# Side-chain swaps in a minibinder against a clostridial L7Ae-family protein

The surface this binder covers combines a nonpolar patch of leucine, isoleucine, alanine and phenylalanine with several arginines and lysines and an aspartate-bearing loop. It belongs to the target, a ribosomal protein of the L7Ae/L30e/S12e/Gadd45 family from Clostridia.

Target sequence: MNDRALGLLGIARRASALSLGHDAALSSVKEGRASVCILASDSSERLKDEFISLCEKTGGKTPAITLGCTMNDLGRCLGAKMTAVLTVNDGGFARKITELIREESNI

The 94-residue minibinder meets this surface with its second and third helices and the loop between them.

Starting sequence: SAEIERLMKELESLHAQAVAVMKKLKNPEKHRSRMGPHGGMVANLRRAIATGKDMTEAELILALQVLIEGMKDYLEELREELARDLRGEPDPNN

Predicted starting complex, target first:
């Protein structure tokens, strides 16, 4: 199941639908470009708290989700460096990726 | 393939429709941050189709279908805002 969500994230990156890393993700959430914020499992607690708080201030417009994969695994999947946080900047991609992540959580 | 070109044309049409509605809004500038990324995504997919690199046909079809669905939802949101503007109602959001 995580492979399907990671696969779709890879496609979203190639379609230019992602902001990768702290500064790009922060800008995307603050400026209203982000539909969902995704955090790696081993990102620091300070980083997680920062983005969870930021996303809560959007009133539900940009939820924050923590994945079950590490920064290294996420970076490898995306063909990028280690990635602690990213945003998905398209509502269609965000919905599909969130659905796949939540299917795992319901087991 | 013919399916990919059909989907790409649908996406391009939806994007063009969204831009046209946005230009009619009282506050078009508030949509720049959401609309700008969509324009980039549309252009990038057209380029990927033309080059045949970075994405398989199955990946292209999926990406196009996902973006089409998202753009239909956003276009509906824009049309609702335009309808409110035409009735003279205040914008309920920033």
């Amino acid at each position: 199941m995580n492979d399907r969500a990671l696969g779709l994230l890879g496609i979203a990156r190639r379609a230019s639908a992602l902001s990768l890393g702290h500064d790009a993700a922060l800008s995307s959430v603050k400026e209203g470009r982000a539909s969902v914020c995704i955090l790696a499992s081993d990102s620091s607690e300070r980083l997680k708290d920062e983005f969870i708080s930021l996303c809560e201030k959007t009133g539900g417009k940009t939820p924050a989700i923590t994945l079950g994969c590490t920064m290294n695994d996420l970076g490898r999947c995306l063909g990028a460096k280690m990635t602690a946080v990213l945003t998905v900047n398209d509502g269609g991609f965000a919905r599909k990726i969130t659905e796949l992540i939540r299917e795992e959580s319901n087991i | 393939s013919a399916e990919i070109e059909r989907l790409m044309k649908e996406l391009e049409s939806l994007h063009a429709q969204a831009v046209a509605v946005m230009k009619k809004l009282k506050n078009p500038e508030k949509h720049r941050s959401r609309m700008g990324p969509h324009g980039g995504m549309v252009a990038n997919l057209r380029r990927a189709i033309a080059t045949g690199k970075d994405m398989t046909e199955a990946e292209l079809i999926l990406a196009l279908q996902v973006l089409i669905e998202g753009m239909k939802d956003y276009l509906e949101e824009l049309r609702e805002e335009l309808a409110r503007d035409l009735r003279g109602e205040p914008d309920p959001n920033n």

All structures here are computer models, and every effect on binding is predicted from them rather than measured. Each mutant is built on the baseline, the best design so far, and compared with it.

## Glu59 to Gln

With Glu59 swapped to Gln, predicted affinity stays about level. On binder helix 3, Glu59 rests against target Ile11 and forms a salt bridge with target Arg14. Glutamine keeps the packing without the charge, suggesting that the bridge adds little. The starting design remains the baseline.

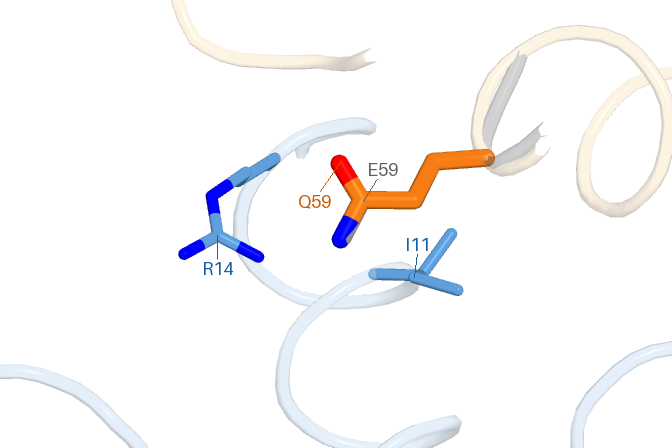
Glu59 to Gln beside target Ile11 and Arg14, with the old side chain gray, the new one orange and target residues blue. Throughout, dashed lines are the polar contacts of just the one model drawn; the text follows the consensus of the predictions, so the two can differ.

## Met41 to Glu

Met41 to Glu likely makes a far poorer binder than the baseline. From helix 2, methionine lies against target Ala17, Asn89 and Asp90, whereas glutamate cannot be placed reliably. A negative charge near that aspartate may be unfavorable. Met41 stays.

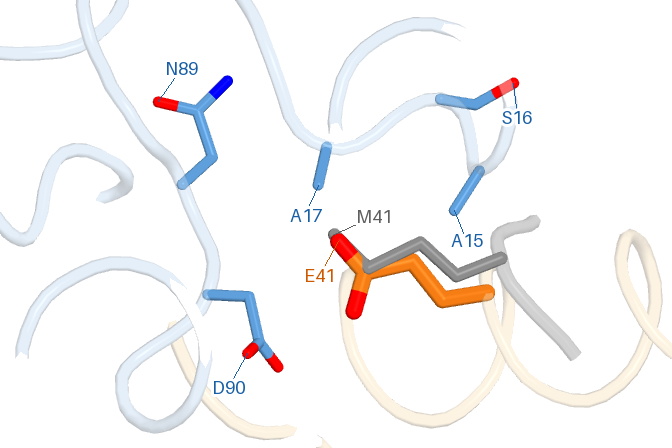
Met41 to Glu, with target Ala15, Ser16, Ala17, Asn89 and Asp90.

## Asn44 to Trp

As a result of swapping Asn44 to Trp, predicted affinity drops. This helix 2 asparagine only grazes target Arg14, Ala15 and Ser16. Tryptophan presses against the arginine and alanine, but binder Met41 trades target Ala17 and Asn89 for Ala15, and binder Pro37 loses target Arg33. The bulky ring seems to unsettle its neighbors, and is dropped.

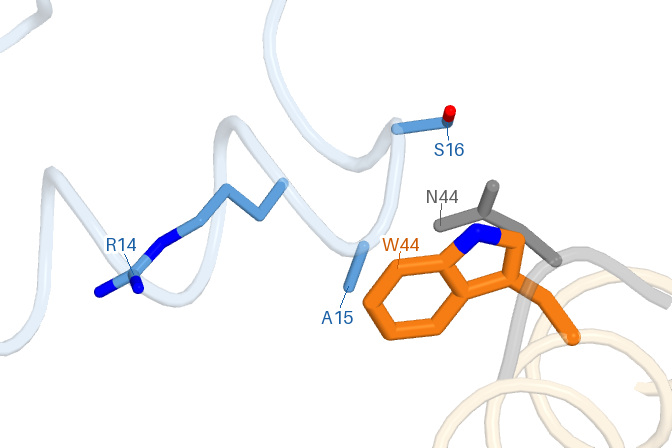
Asn44 to Trp, with target Arg14, Ala15 and Ser16.

## Glu69 to Asp

Glu69 to Asp leaves the binder's modelled hold about as it was. The shorter side chain on helix 3 gives up a salt bridge to target Lys96 and only brushes target Arg95. That bridge appears dispensable, and the baseline is unchanged.

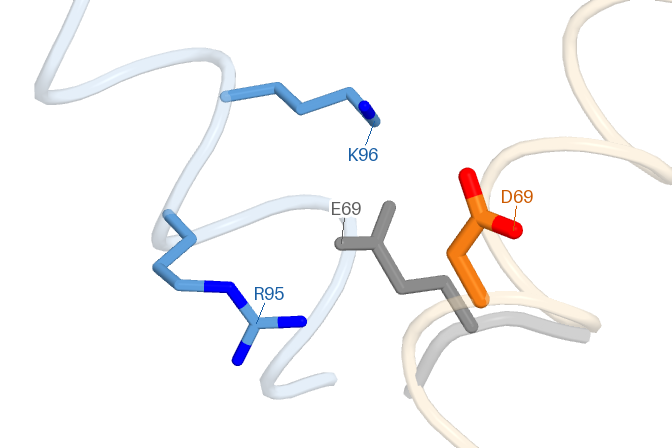
Glu69 to Asp, with target Arg95 and Lys96.

## His38 to Lys

Carrying His38 to Lys, the binder is predicted to interact more weakly than the baseline. On helix 2, a hydrogen bond to target Asp90 becomes a salt bridge. However, binder Met41 loses target Asn89 and Asp90, and binder Pro37 loses target Arg33. The lost packing may outweigh the new charge pair, so His38 stays.

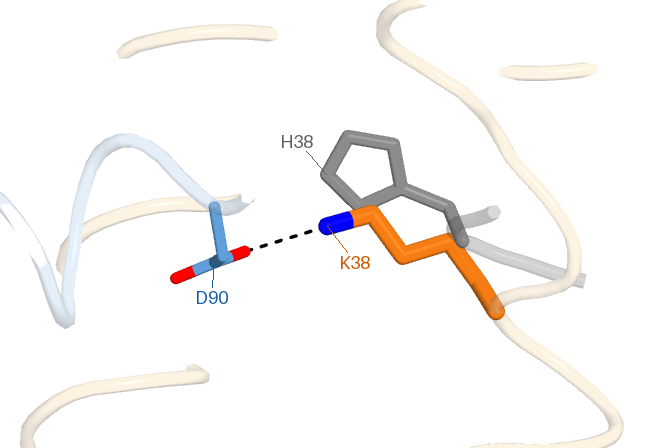
His38 to Lys, with target Asp90.

## Ala48 to Lys

With Ala48 swapped to Lys, predicted affinity goes up. Alanine on helix 2 has no consistent target contact, and lysine only skims target Arg14, so the contacts do not explain the gain. Lys48 joins the baseline.

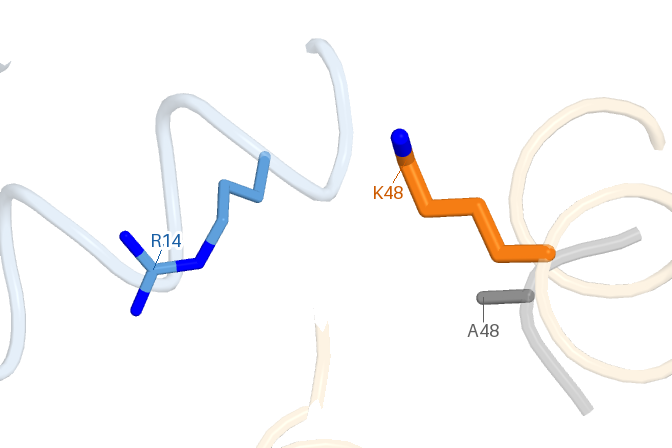
Ala48 to Lys, with target Arg14.

## Met41 to Tyr and Lys48 to Arg

Met41 to Tyr with Lys48 to Arg likely makes a much poorer binder. Tyrosine keeps target Asn89 and adds Ser16, but gives up Ala17 and Asp90. Binder Arg48 lies along target Arg14 and hydrogen-bonds to its backbone, while binder Pro37 loses target Arg33. A rigid ring may fit less well than flexible methionine, though this mutant cannot separate the swaps. Neither is kept.

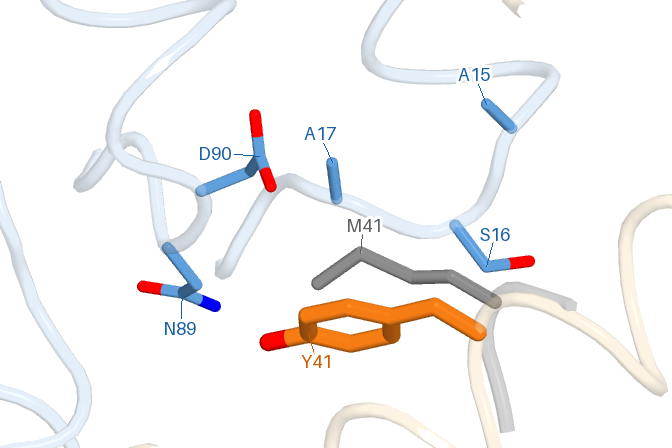
Met41 to Tyr, with target Ala15, Ser16, Ala17, Asn89 and Asp90.

## Ser33 to Phe, His38 to Tyr and Val66 to Ile

As a result of Ser33 to Phe, His38 to Tyr and Val66 to Ile, the binder gains predicted affinity. On helix 2, Phe33 packs against target Glu31 where serine bonded to its backbone, and Tyr38 adds packing to the hydrogen bond with target Asp90. On helix 3, Ile66 keeps valine's contacts with target Gly92 and Phe93 and also reaches Leu8 and Lys96. Fuller packing plausibly helps, but no single swap can take the credit. All three enter the baseline.

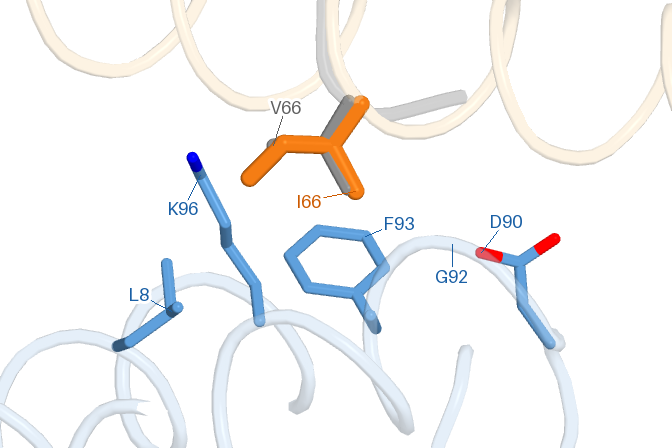
Val66 to Ile, with target Leu8, Asp90, Gly92, Phe93 and Lys96.

## Met55 to Tyr

Met55 to Tyr leaves the predicted hold far looser. In the binder's loop, tyrosine leans on target Arg14 as methionine does, and adds hydrogen bonds to the target backbone at Arg14 and Ala15. Yet binder Asn44, Leu45 and Ile66 lose their packing against target Ser16, Ala15 and Leu8, respectively. Accommodating the ring may disturb both helices. Met55 stays.

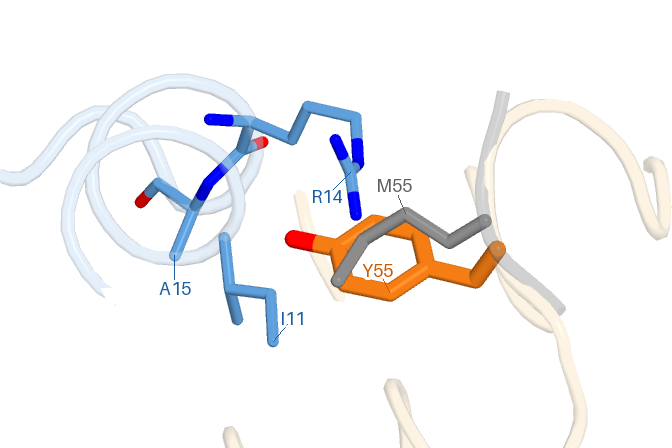
Met55 to Tyr, with target Ile11, Arg14 and Ala15.

## Glu59 to Asn

Carrying Glu59 to Asn, the binder forms a weaker modelled interaction. Asparagine still touches target Ile11, but the bridge to target Arg14 disappears and binder Ile66 loses target Leu8. Because glutamine also lacks the bridge and is tolerated, shorter reach is a likelier cause than lost charge. Glu59 stays.

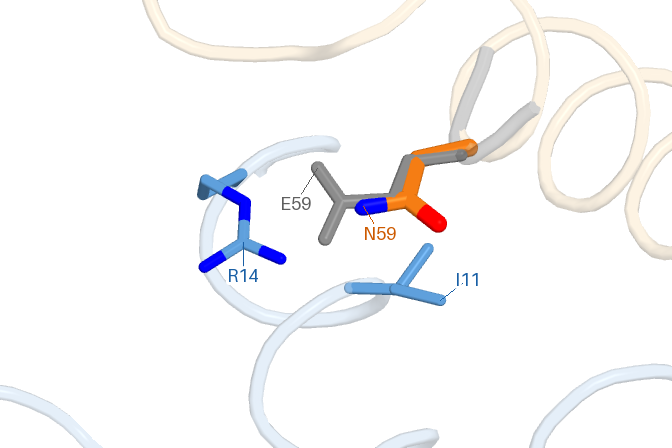
Glu59 to Asn, with target Ile11 and Arg14.

## Met55 to Arg

With Met55 swapped to Arg, predicted affinity falls sharply. Methionine's packing against target Arg14 gives way to no lasting contact, and the backbone of binder Asp54 loses its hydrogen bond to that residue. Like charges may repel, although the tyrosine mutant suggests that methionine's shape matters too. The swap is dropped.

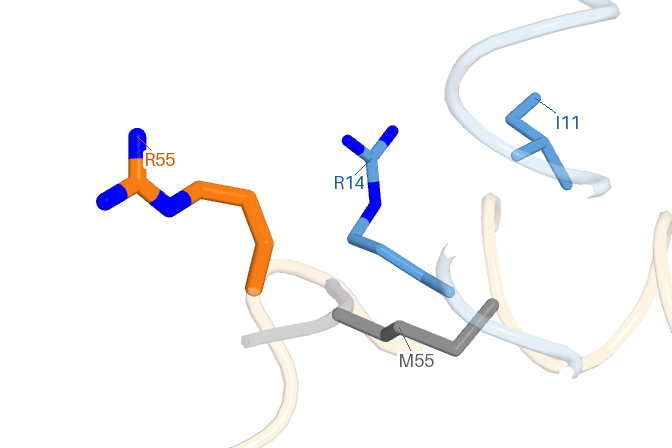
Met55 to Arg, with target Ile11 and Arg14.

## Asp54 to Ile

Asp54 to Ile is expected to give a poorer binder. This loop position keeps its backbone hydrogen bond to target Arg14 and adds packing there, so the contacts do not account for the loss. Aspartate may better suit the loop's shape, and it stays.

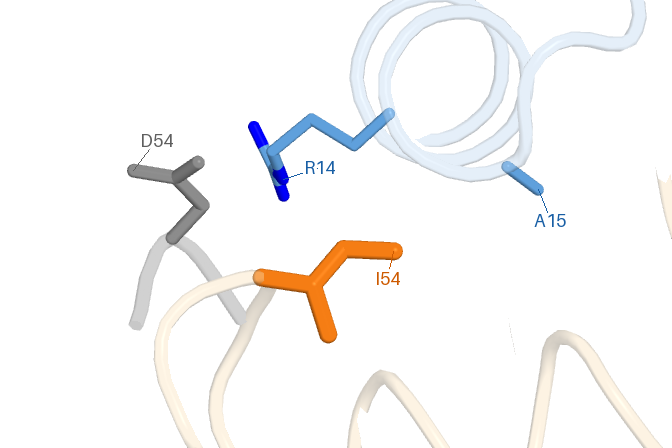
Asp54 to Ile, with target Arg14 and Ala15.

## Leu62 to His

Swapping Leu62 to His costs predicted affinity. Either side chain on helix 3 makes only glancing contact with target Leu8 and Ile11, leaving the cause unclear. Polar histidine may be a poor neighbor for these nonpolar residues. Leu62 stays.

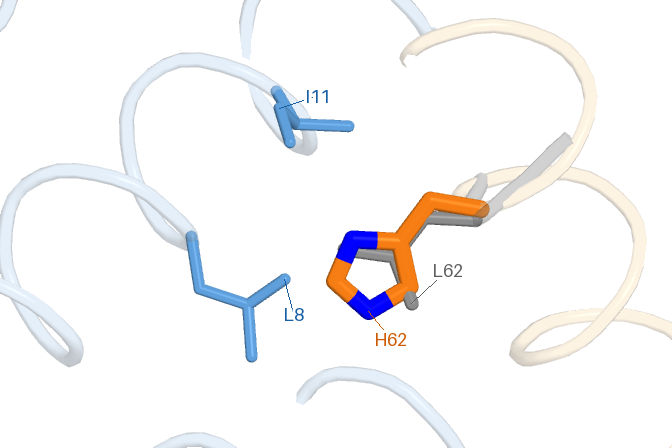
Leu62 to His, with target Leu8 and Ile11.

## Ile66 to Leu

Ile66 to Leu leaves the computed hold tighter. Both isomers contact target Leu8, Gly92, Phe93 and Lys96, but binder Leu62 now settles against target Leu8, binder Ala63 against target Phe93, and binder Arg34 against target Gly32. Moving the side chain's branch away from the backbone may let the helices seat better. Leu66 joins the baseline.

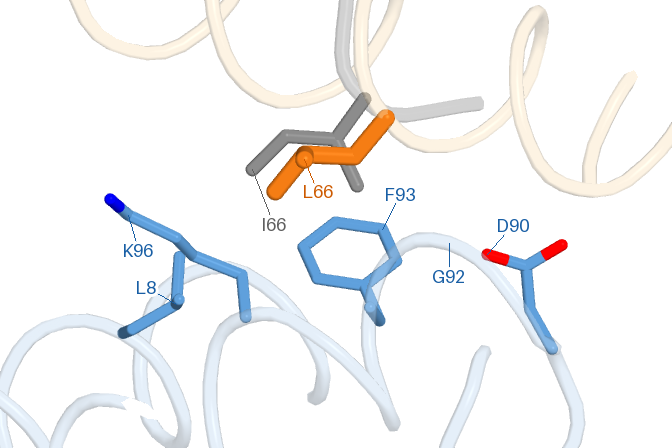
Ile66 to Leu, with target Leu8, Asp90, Gly92, Phe93 and Lys96.

## Leu62 to Ala, Ala63 to Ile and Leu67 to Arg

Carrying Leu62 to Ala, Ala63 to Ile and Leu67 to Arg, the binder has a far weaker predicted interaction. Along helix 3, Ala62 loses target Leu8, while Ile63 extends beyond target Phe93 to Ile11 and Ala15. Binder Arg67 keeps leucine's packing against target Asp90 and Phe93, adding a salt bridge to the former and a hydrogen bond to the backbone of target Ala15. Binder Tyr38 loses target Asp90, possibly through competition with the arginine. Any of the swaps could contribute, and none is kept.

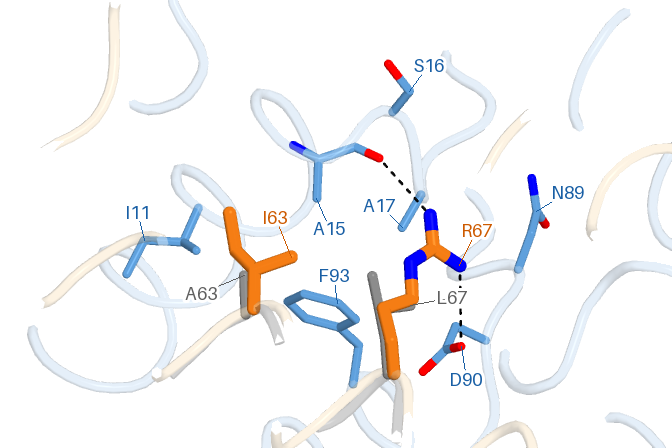
Leu67 to Arg and Ala63 to Ile, with target residues including Ile11, Ala15, Asp90 and Phe93.

## Tyr38 to Arg and Ala63 to Leu

With Tyr38 to Arg and Ala63 to Leu, predicted affinity is down steeply. Arginine gives up tyrosine's hydrogen bond and packing with target Asp90 and merely grazes target Asn89. Binder Leu63 adds target Ile11 and Ala15 to its Phe93 contact, while binder Met41 loses target Ser16 and Asn89. Losing the ring, crowding at position 63, or both could be responsible. The baseline stands.

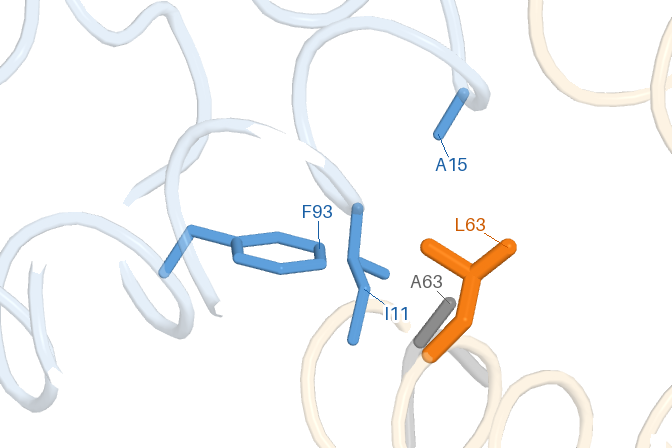
Ala63 to Leu, with target Ile11, Ala15 and Phe93.

## Glu69 to Leu

Glu69 to Leu gives a binder likely on par with the baseline. Glutamate pairs with target Arg95 in this baseline, and leucine hardly reaches it. As with the aspartate mutant, a salt bridge from here seems to matter little. Glu69 stays.

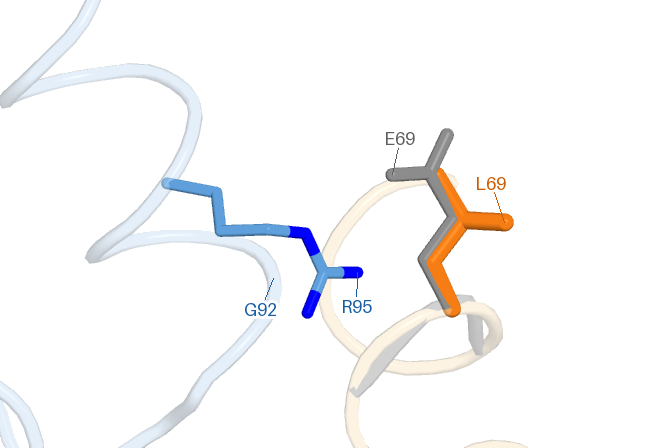
Glu69 to Leu, with target Gly92 and Arg95.

## Tyr38 to Glu, Leu66 to Asn and Asp73 to Thr

As a result of Tyr38 to Glu, Leu66 to Asn and Asp73 to Thr, much predicted affinity is lost. Binder Glu38 no longer engages target Asp90, which may repel it. Binder Asn66 keeps target Gly92 and Phe93 but loses Leu8 and Lys96, and Thr73 on helix 3 lacks aspartate's bridge to target Arg95. The individual costs cannot be separated, and all three swaps are dropped.

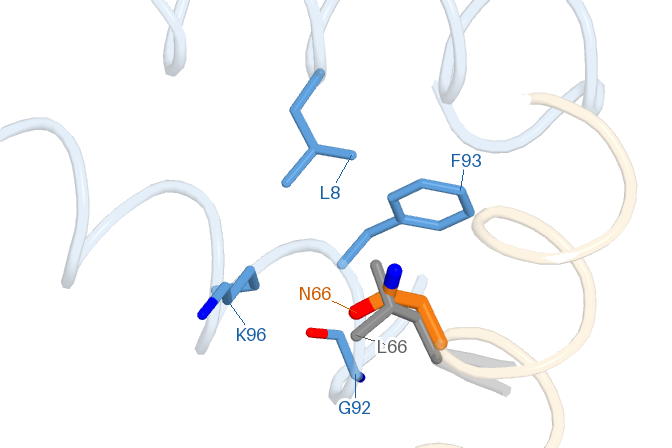
Leu66 to Asn, with target Leu8, Gly92, Phe93 and Lys96.

## Phe33 to Ser and Pro37 to Ser

Phe33 to Ser with Pro37 to Ser tightens the predicted hold. Binder Ser33 replaces packing against target Glu31 with hydrogen bonds to target Glu31 and Arg33. Binder Ser37 rests against that arginine, as proline does. The polar contacts may help, as may removing a proline from helix 2. Both swaps are kept.

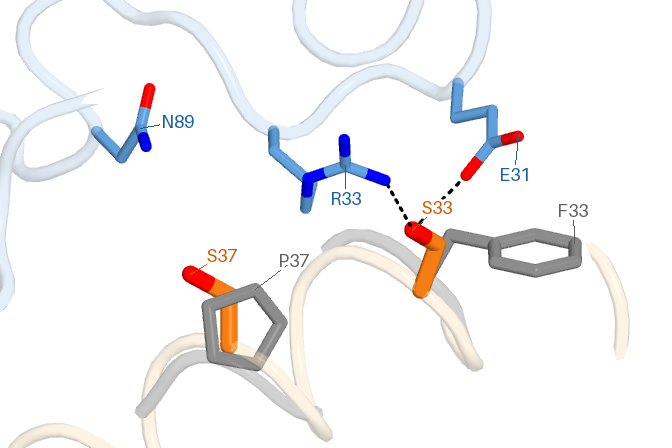
Phe33 to Ser and Pro37 to Ser, with target Glu31, Arg33 and Asn89.

## What this target wants from a binder

The last mutant is the best overall and is predicted to bind far better than the start. It carries Pro37 to Ser, His38 to Tyr, Ala48 to Lys and Val66 to Leu.

Final sequence: SAEIERLMKELESLHAQAVAVMKKLKNPEKHRSRMGSYGGMVANLRRKIATGKDMTEAELILALQLLIEGMKDYLEELREELARDLRGEPDPNN

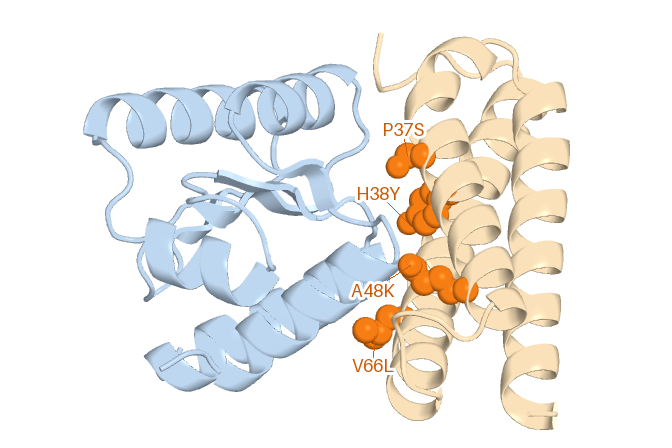
The final complex, with the target pale blue, the binder pale orange and side chains that differ from the start as orange spheres.

The predictions favor nonpolar side chains on helix 3 over target Leu8 and Phe93, especially Leu66 and Leu62. Ala63 and Leu67 also sit there, though both are changed only in combined mutants. On helix 2, they favor Tyr38 against target Asp90, flexible Met41 against target Ala17 and Asn89, lysine at 48, and serines together at 33 and 37. In the loop, they favor Asp54 and Met55 beside target Arg14.

Binder position 59 appears to need length more than charge, while position 69 tolerates both swaps tried. The predictions disfavor charges at 38, 41 and 55, large rings at 44 and 55, and probably polar groups at 62 and 66. Across these mutants, a new hydrogen bond or salt bridge seldom compensates for packing lost elsewhere in the modelled interface.